# Substitutions in a minibinder against an antibiotic biosynthesis monooxygenase

Target, an antibiotic biosynthesis monooxygenase from Pseudonocardiaceae: MAVRMTLTMQVGTTDADEFITRCRPAADYAATVEGCLGQAITARDLADGVTEFVITSDWTDRESFHRFETSEEQDRVTAPLAALRRSARMELAEIGAQQ

Starting minibinder, 94 residues: MSEEDKKLLREFGKILLNIKENPEEIKKMSEEEPEKFKELVEKLEELANKLELPADLQFFVSYLKQSPIEFALDYIKKKLKRFPFRKYIIEPAQ

The target site combines a strand region, including Ser87 to Leu92 and the nearby loop residue Arg85, with a helical surface bearing Arg62, His66, Glu69 and Asp75. Binder helix 4 lies along the strand and reaches toward the helical surface, where helix 5 also docks. All structures and outcomes here are computed predictions, untested by experiment.

Each trial modifies the baseline, the best design so far, which is initially the starting minibinder. Substitutions always refer to the binder.

## Trial 1: p.Ser62Asn, p.Gln66Asn, p.Phe71Glu

What happens when helix 4 takes two asparagines and helix 5 trades a ring for an acid?

Result: The variant is predicted to bind far more weakly. Both asparagines hydrogen-bond to the backbone of target Met90, but Asn66 lacks glutamine's bond to target Leu92. Glu71 forms a salt bridge with target Arg62 while giving up packing against Glu63, and binder Gln58 loses its bond to target Ala88. The damage cannot be assigned to one substitution.

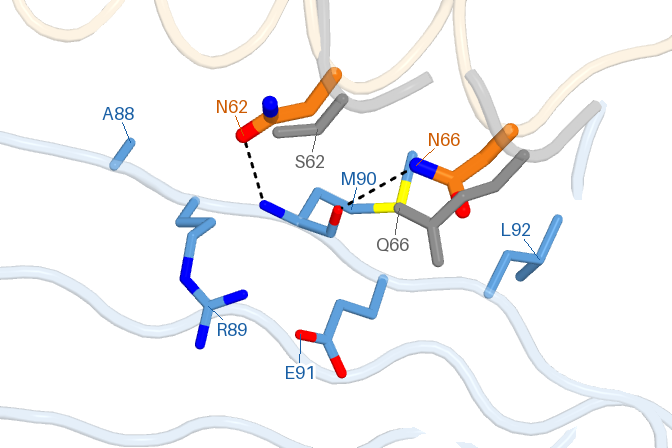
p.Gln66Asn and p.Ser62Asn beside target Ala88 to Leu92, with old side chains gray, new ones orange and target residues blue. Each close-up shows one of several predicted models, with close polar atoms joined by dashes; the description keeps to bonds found in a majority of the models.

## Trial 2: p.Tyr63Arg, p.Phe71Glu, p.Pro92Leu

How do charges fare in place of two aromatic rings, alongside a loop leucine?

Result: Binding is predicted to weaken. Arg63 pairs with target Glu69, and Glu71 with target Arg62, but tyrosine's contacts with target Phe65, His66 and Leu92 disappear. The salt bridges may not repay the lost ring packing. Binder position 92 makes no lasting contact in either form.

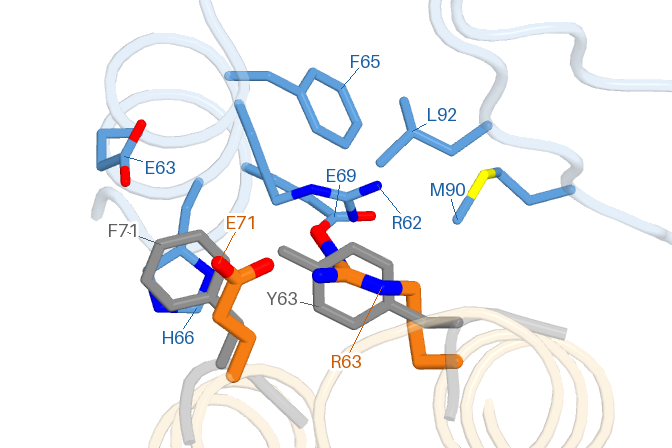
p.Tyr63Arg and p.Phe71Glu near target Arg62, His66, Glu69 and Met90.

## Trial 3: p.Tyr63Thr

What follows if position 63 in helix 4 keeps a hydroxyl on a smaller side chain?

Result: The predicted loss is large, and the binder can no longer be placed reliably. Tyr63 lies against target Phe65, His66, Met90 and Leu92 and hydrogen-bonds to that histidine. Threonine is probably too short to span this gap between helix and strand.

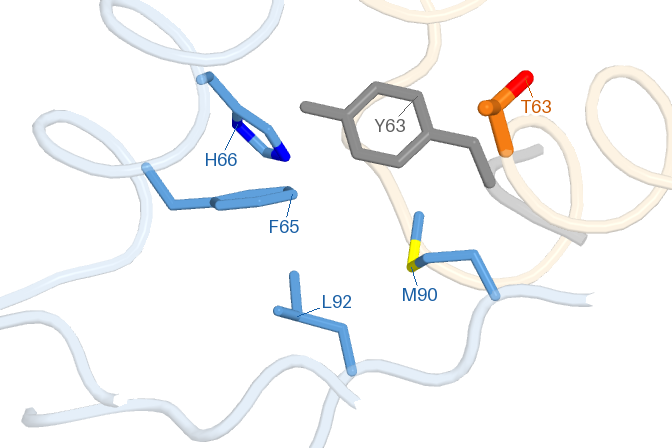
p.Tyr63Thr amid target Phe65, His66, Met90 and Leu92.

## Trial 4: p.Ala55His

How does histidine compare with alanine at this helix 4 position?

Result: It is predicted to bind worse. Ala55 rests against target Arg85 and Ser87, whereas His55 hydrogen-bonds to Arg85 and packs against it and Ala88. Binder Asp56 loses its salt bridge to target Arg85, and binder Gln58 its packing with target Ser87, suggesting that the ring unsettles its neighbours.

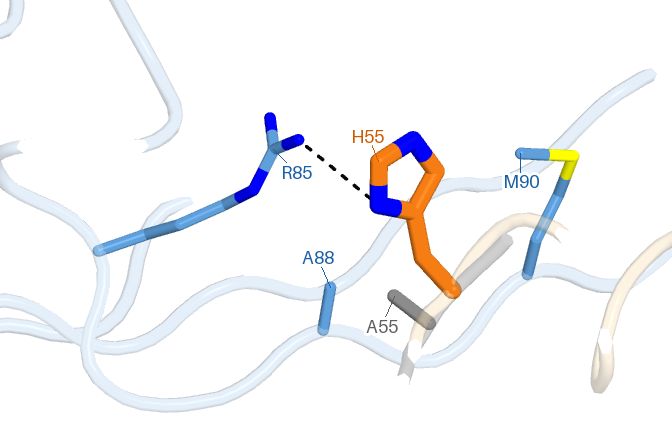
p.Ala55His near target Arg85, Ala88 and Met90, with the old binder superimposed on the new pose.

## Trial 5: p.Asp56Glu, p.Tyr63Arg, p.Gln66Asn

What do a longer acid, an arginine and a shorter amide do to helix 4?

Result: Together they are predicted to weaken binding. Glu56 preserves the salt bridge to target Arg85. Arg63 again exchanges broad aromatic contact for pairing with target Glu69, while Asn66 lacks the hydrogen bonds to target Arg62 and Leu92. Either change could contribute.

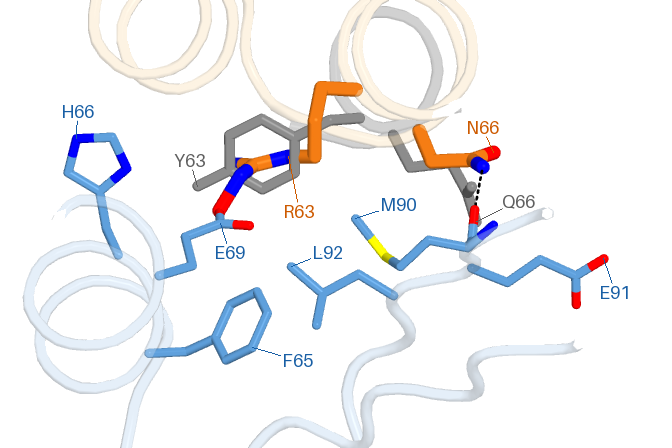
p.Tyr63Arg and p.Gln66Asn with target Phe65, His66, Glu69 and Met90 to Leu92.

## Trial 6: p.Tyr75Phe

Does the hydroxyl of this helix 5 tyrosine matter?

Result: Its removal is predicted to be tolerated, with binding about unchanged. Phe75 still lies against target Glu69 and also meets Thr70, so the ring appears sufficient. The baseline keeps tyrosine.

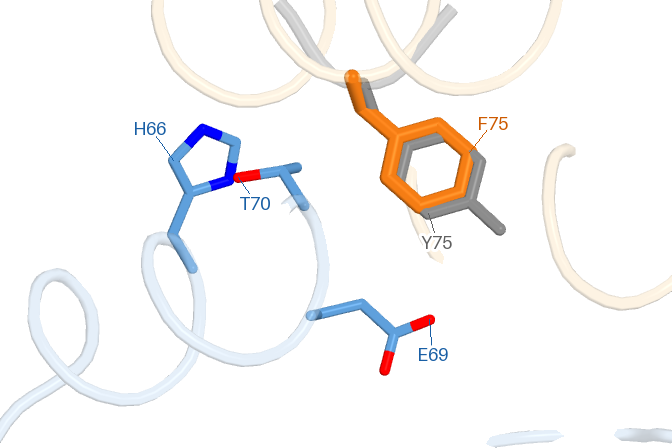
p.Tyr75Phe beside target His66, Glu69 and Thr70.

## Trial 7: p.Ala55Gly, p.Tyr63Phe, p.Asp74Glu

What comes of trimming two helix 4 side chains and lengthening an acid in helix 5?

Result: The combination is predicted to be severely damaging and yields no dependable pose. In the baseline, binder Tyr63 and Asp74 both hydrogen-bond to target His66. Phenylalanine cannot make that bond, glutamate may misplace its carboxylate, and glycine tends to loosen helices, but these possibilities are not separated.

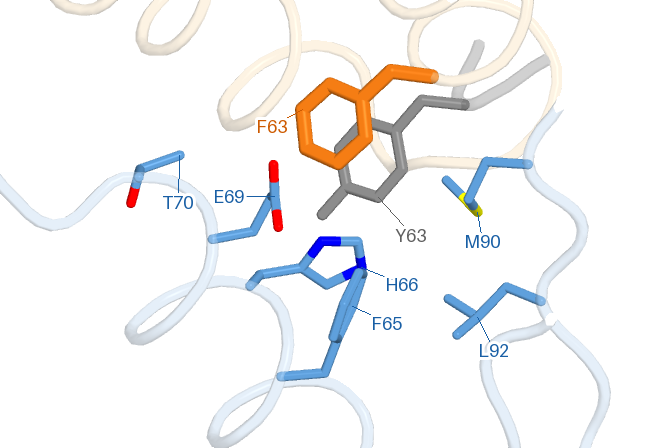
p.Tyr63Phe among target Phe65, His66, Glu69, Met90 and Leu92.

## Trial 8: p.Gln58Met, p.Ser67Thr, p.Lys79Met

How does the interface respond to a methionine in each contact helix and a threonine between them?

Result: Predicted binding is far weaker, with no trustworthy placement. Binder Gln58 normally hydrogen-bonds to the backbone of target Ala88, while binder Lys79 bonds to the backbone of target Glu69 and pairs with target Asp75. Methionine's side chain offers neither comparable hydrogen bonding nor charge, a plausible cause. Binder Ser67 only grazes the target in the baseline.

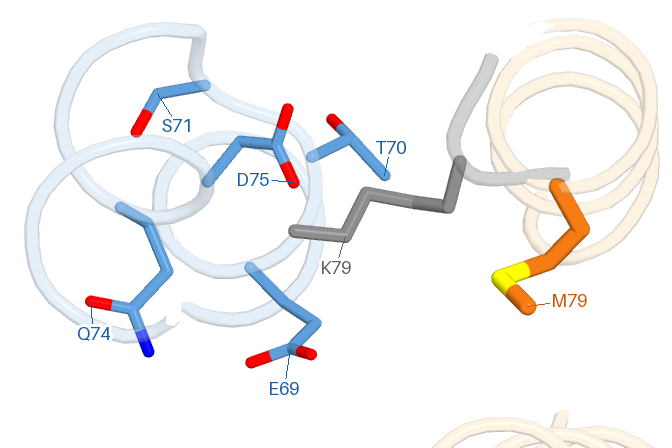
p.Lys79Met near target Glu69, Thr70 and Asp75.

## Trial 9: p.Asn49Phe, p.Tyr63Lys, p.Gln66Thr

What if helix 3 gains a ring while helix 4 takes lysine and threonine?

Result: This design is predicted to bind more weakly. Lys63 forms a salt bridge with target Glu69 but reproduces none of tyrosine's packing. Thr66 merely brushes target Arg62 and Leu92, without glutamine's hydrogen bonds. Phe49, at a previously unengaged position, only skims target Ser87 and Arg89.

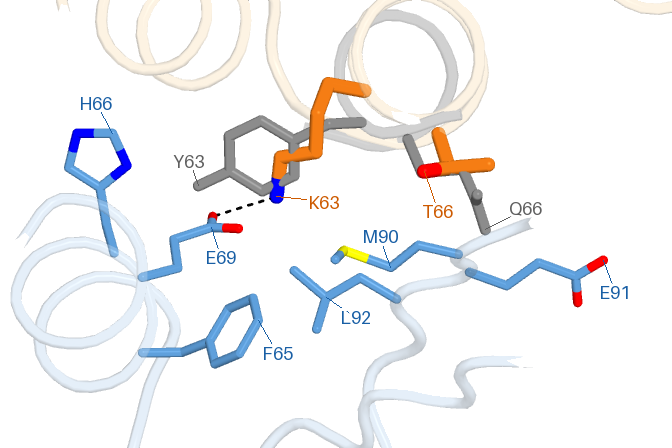
p.Tyr63Lys and p.Gln66Thr facing target His66, Glu69 and Met90 to Leu92.

## Trial 10: p.Gln58Ile, p.Phe71Tyr, p.Lys78Asn

How does isoleucine in helix 4 combine with tyrosine and asparagine in helix 5?

Result: A large predicted loss follows. Ile58 touches target Ala88 without the former hydrogen bond, Tyr71 no longer packs against target Arg62, and Asn78 loses lysine's contact with target Thr70. Binder Asp56 also loses its salt bridge to target Arg85, so the disturbance is widespread.

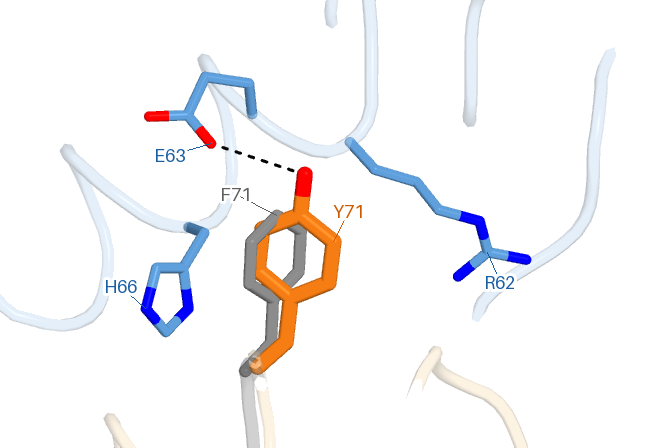
p.Phe71Tyr beside target Arg62, Glu63 and His66.

## Trial 11: p.Phe71Arg

What does a positive charge do at position 71?

Result: Predicted binding stays about the same. Arg71 keeps the packing against target His66 and forms a salt bridge with Glu63, perhaps offsetting the contacts with target Arg62 lost by binder positions 66, 68 and 71. A ring seems dispensable here, though the baseline retains phenylalanine.

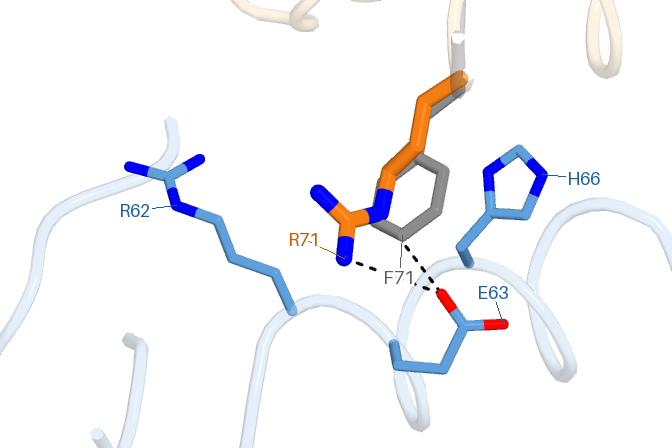
p.Phe71Arg with target Arg62, Glu63 and His66.

## Trial 12: p.Gln66Ser

How does serine compare with glutamine at the end of helix 4?

Result: The variant is predicted to bind more tightly. Ser66 gives up the hydrogen bonds to the backbone of target Met90 and Leu92, keeps its own backbone bond to target Arg62, and nestles against target Glu91 and Leu92. Binder Ala55 and Ser62 gain packing with target Ala88 and Arg89, respectively, so the small side chain may let the helix sit better along the strand. Ser66 enters the baseline.

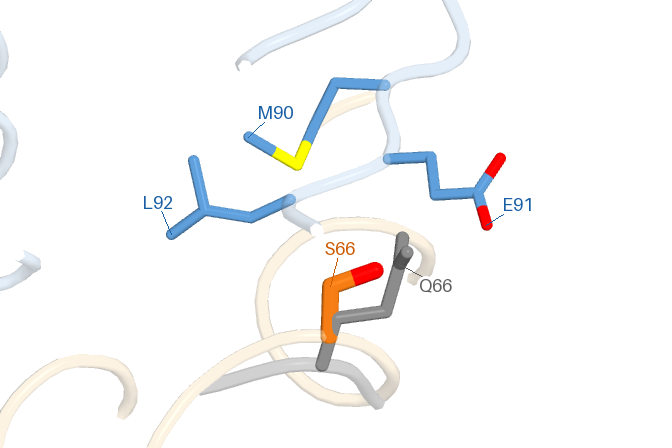
p.Gln66Ser against target Met90, Glu91 and Leu92.

## Trial 13: p.Phe59Tyr, p.Ser67Arg, p.Phe71Val

What is the effect of an added hydroxyl in helix 4, a loop arginine and a valine in helix 5?

Result: The design is predicted to bind far worse, and its pose is uncertain. Valine may cover too little of target Arg62, Glu63 and His66, and Arg67 may be repelled by target Arg62. Binder Phe59 normally contacts target Leu7, Glu69 and Met90, but this combination cannot show what its hydroxylated counterpart contributes.

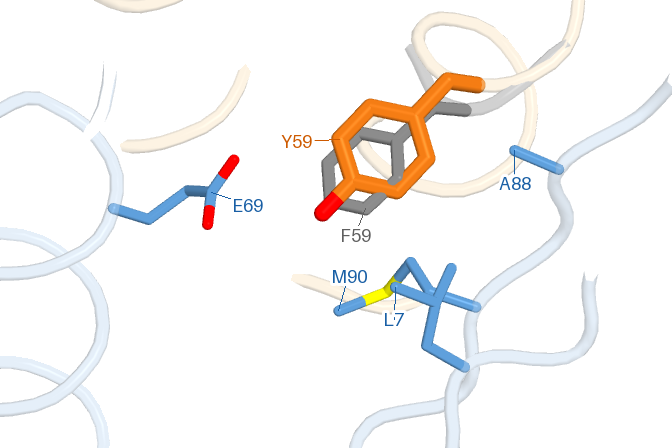
p.Phe59Tyr near target Leu7, Glu69, Ala88 and Met90, with the variant superimposed on the earlier pose.

## Trial 14: p.Asp56Glu, p.Phe59Tyr, p.Phe71His

How does Tyr59 fare alongside Glu56 and His71?

Result: This set is predicted to strengthen binding. Tyr59 hydrogen-bonds to target Glu69 and reaches Met5, while retaining packing against target Leu7 and Met90 and a backbone bond to Ala88. Tyrosine plausibly suits a hydrophobic patch edged by an acid. His71 stays against target Arg62 and His66, whereas Glu56 loses the salt bridge to target Arg85. No substitution earns sole credit, and all three join the baseline.

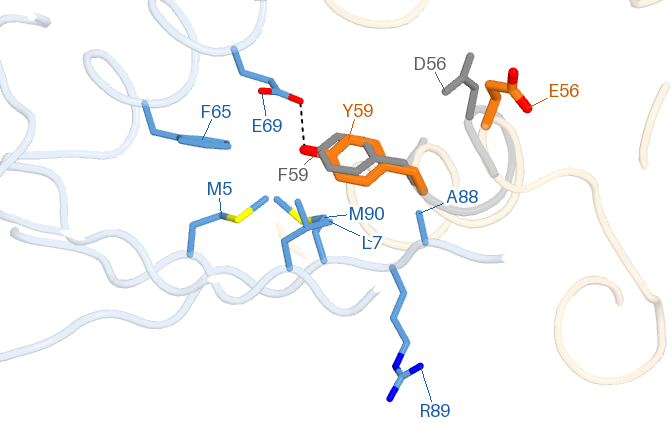
p.Phe59Tyr and p.Asp56Glu with target Met5, Leu7, Glu69, Ala88 and Met90.

## Trial 15: p.Pro68Asp

What happens when an acid replaces the loop proline facing target Arg62?

Result: The substitution is predicted to be highly damaging, leaving no reliable pose despite the complementary charge. Pro68 rests against that arginine, and its rigid ring may also shape the turn between binder helices 4 and 5.

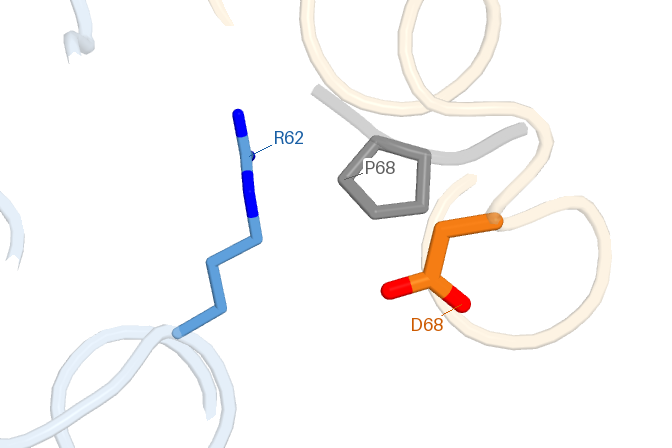
p.Pro68Asp beside target Arg62.

## Trial 16: p.Lys20Glu, p.Ile26Val, p.Leu51Gln

What comes of changing residues in helix 1, helix 2 and a loop that lack persistent target contacts?

Result: There is a predicted gain in binding. Gln51, in the loop, hydrogen-bonds to target Gln10, which leucine's side chain cannot do, and packs against target Ser87. Binder Gln58 and Ser66 gain bonds to the backbone of target Arg86 and Met90, respectively. Glu20 and Val26 remain unengaged, so contacts cannot explain any part they play. Gln51 is a likely contributor but is not tested alone; all three are carried forward.

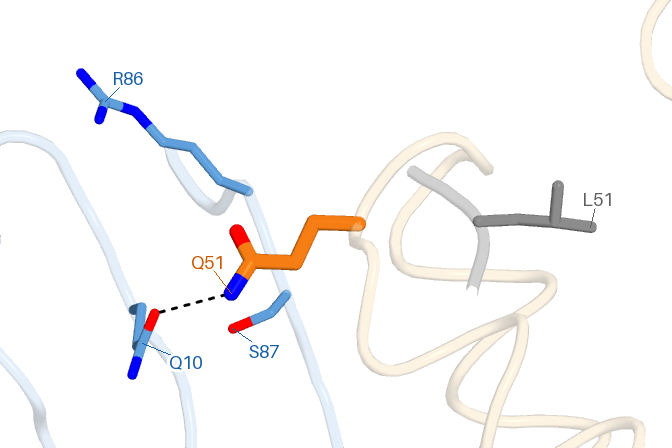
p.Leu51Gln near target Gln10, Arg86 and Ser87, with the old binder superimposed on the new pose.

## The final design

The best design carries p.Lys20Glu, p.Ile26Val, p.Leu51Gln, p.Asp56Glu, p.Phe59Tyr, p.Gln66Ser and p.Phe71His. It is predicted to bind far better than the start, with a confidently modelled interface.

Final sequence: MSEEDKKLLREFGKILLNIEENPEEVKKMSEEEPEKFKELVEKLEELANKQELPAELQYFVSYLKSSPIEHALDYIKKKLKRFPFRKYIIEPAQ

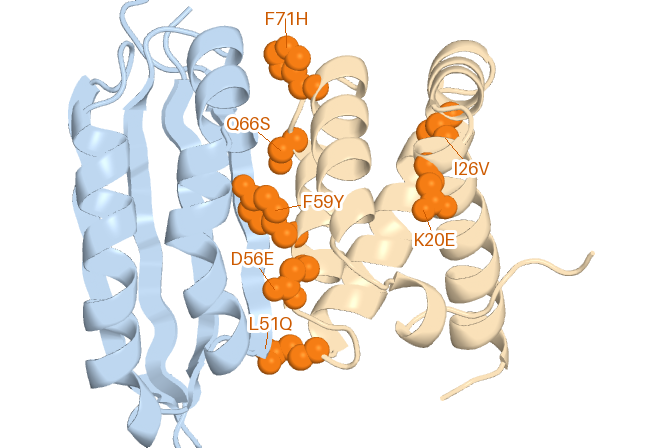
The final complex, with the target pale blue, the binder pale orange and side chains that differ from the start as orange spheres.

## What this target wants from a binder

The predictions favor a helix 4 that follows the target strand with small side chains at 55, 62 and 66, and hydrogen-bonds to its backbone through Gln58, Ser62 and Ser66. Binder Tyr63 bridges target His66 and Met90. Binder Tyr59 and Gln51 add bonds to target Glu69 and Gln10, although their support comes only from combined substitutions.

Against the helical surface, the favored binder keeps Pro68 beside target Arg62, Asp74 bonded to target His66, and Lys79 and Arg82 paired with target Asp75. Binder position 75 accepts tyrosine or phenylalanine, and 71 accommodates phenylalanine, arginine or histidine.

Single substitutions argue against binder His55, Thr63 and Asp68. Combined ones warn, less specifically, against hydrophobic replacements at 58 and 79 and against trading Tyr63 for a salt bridge.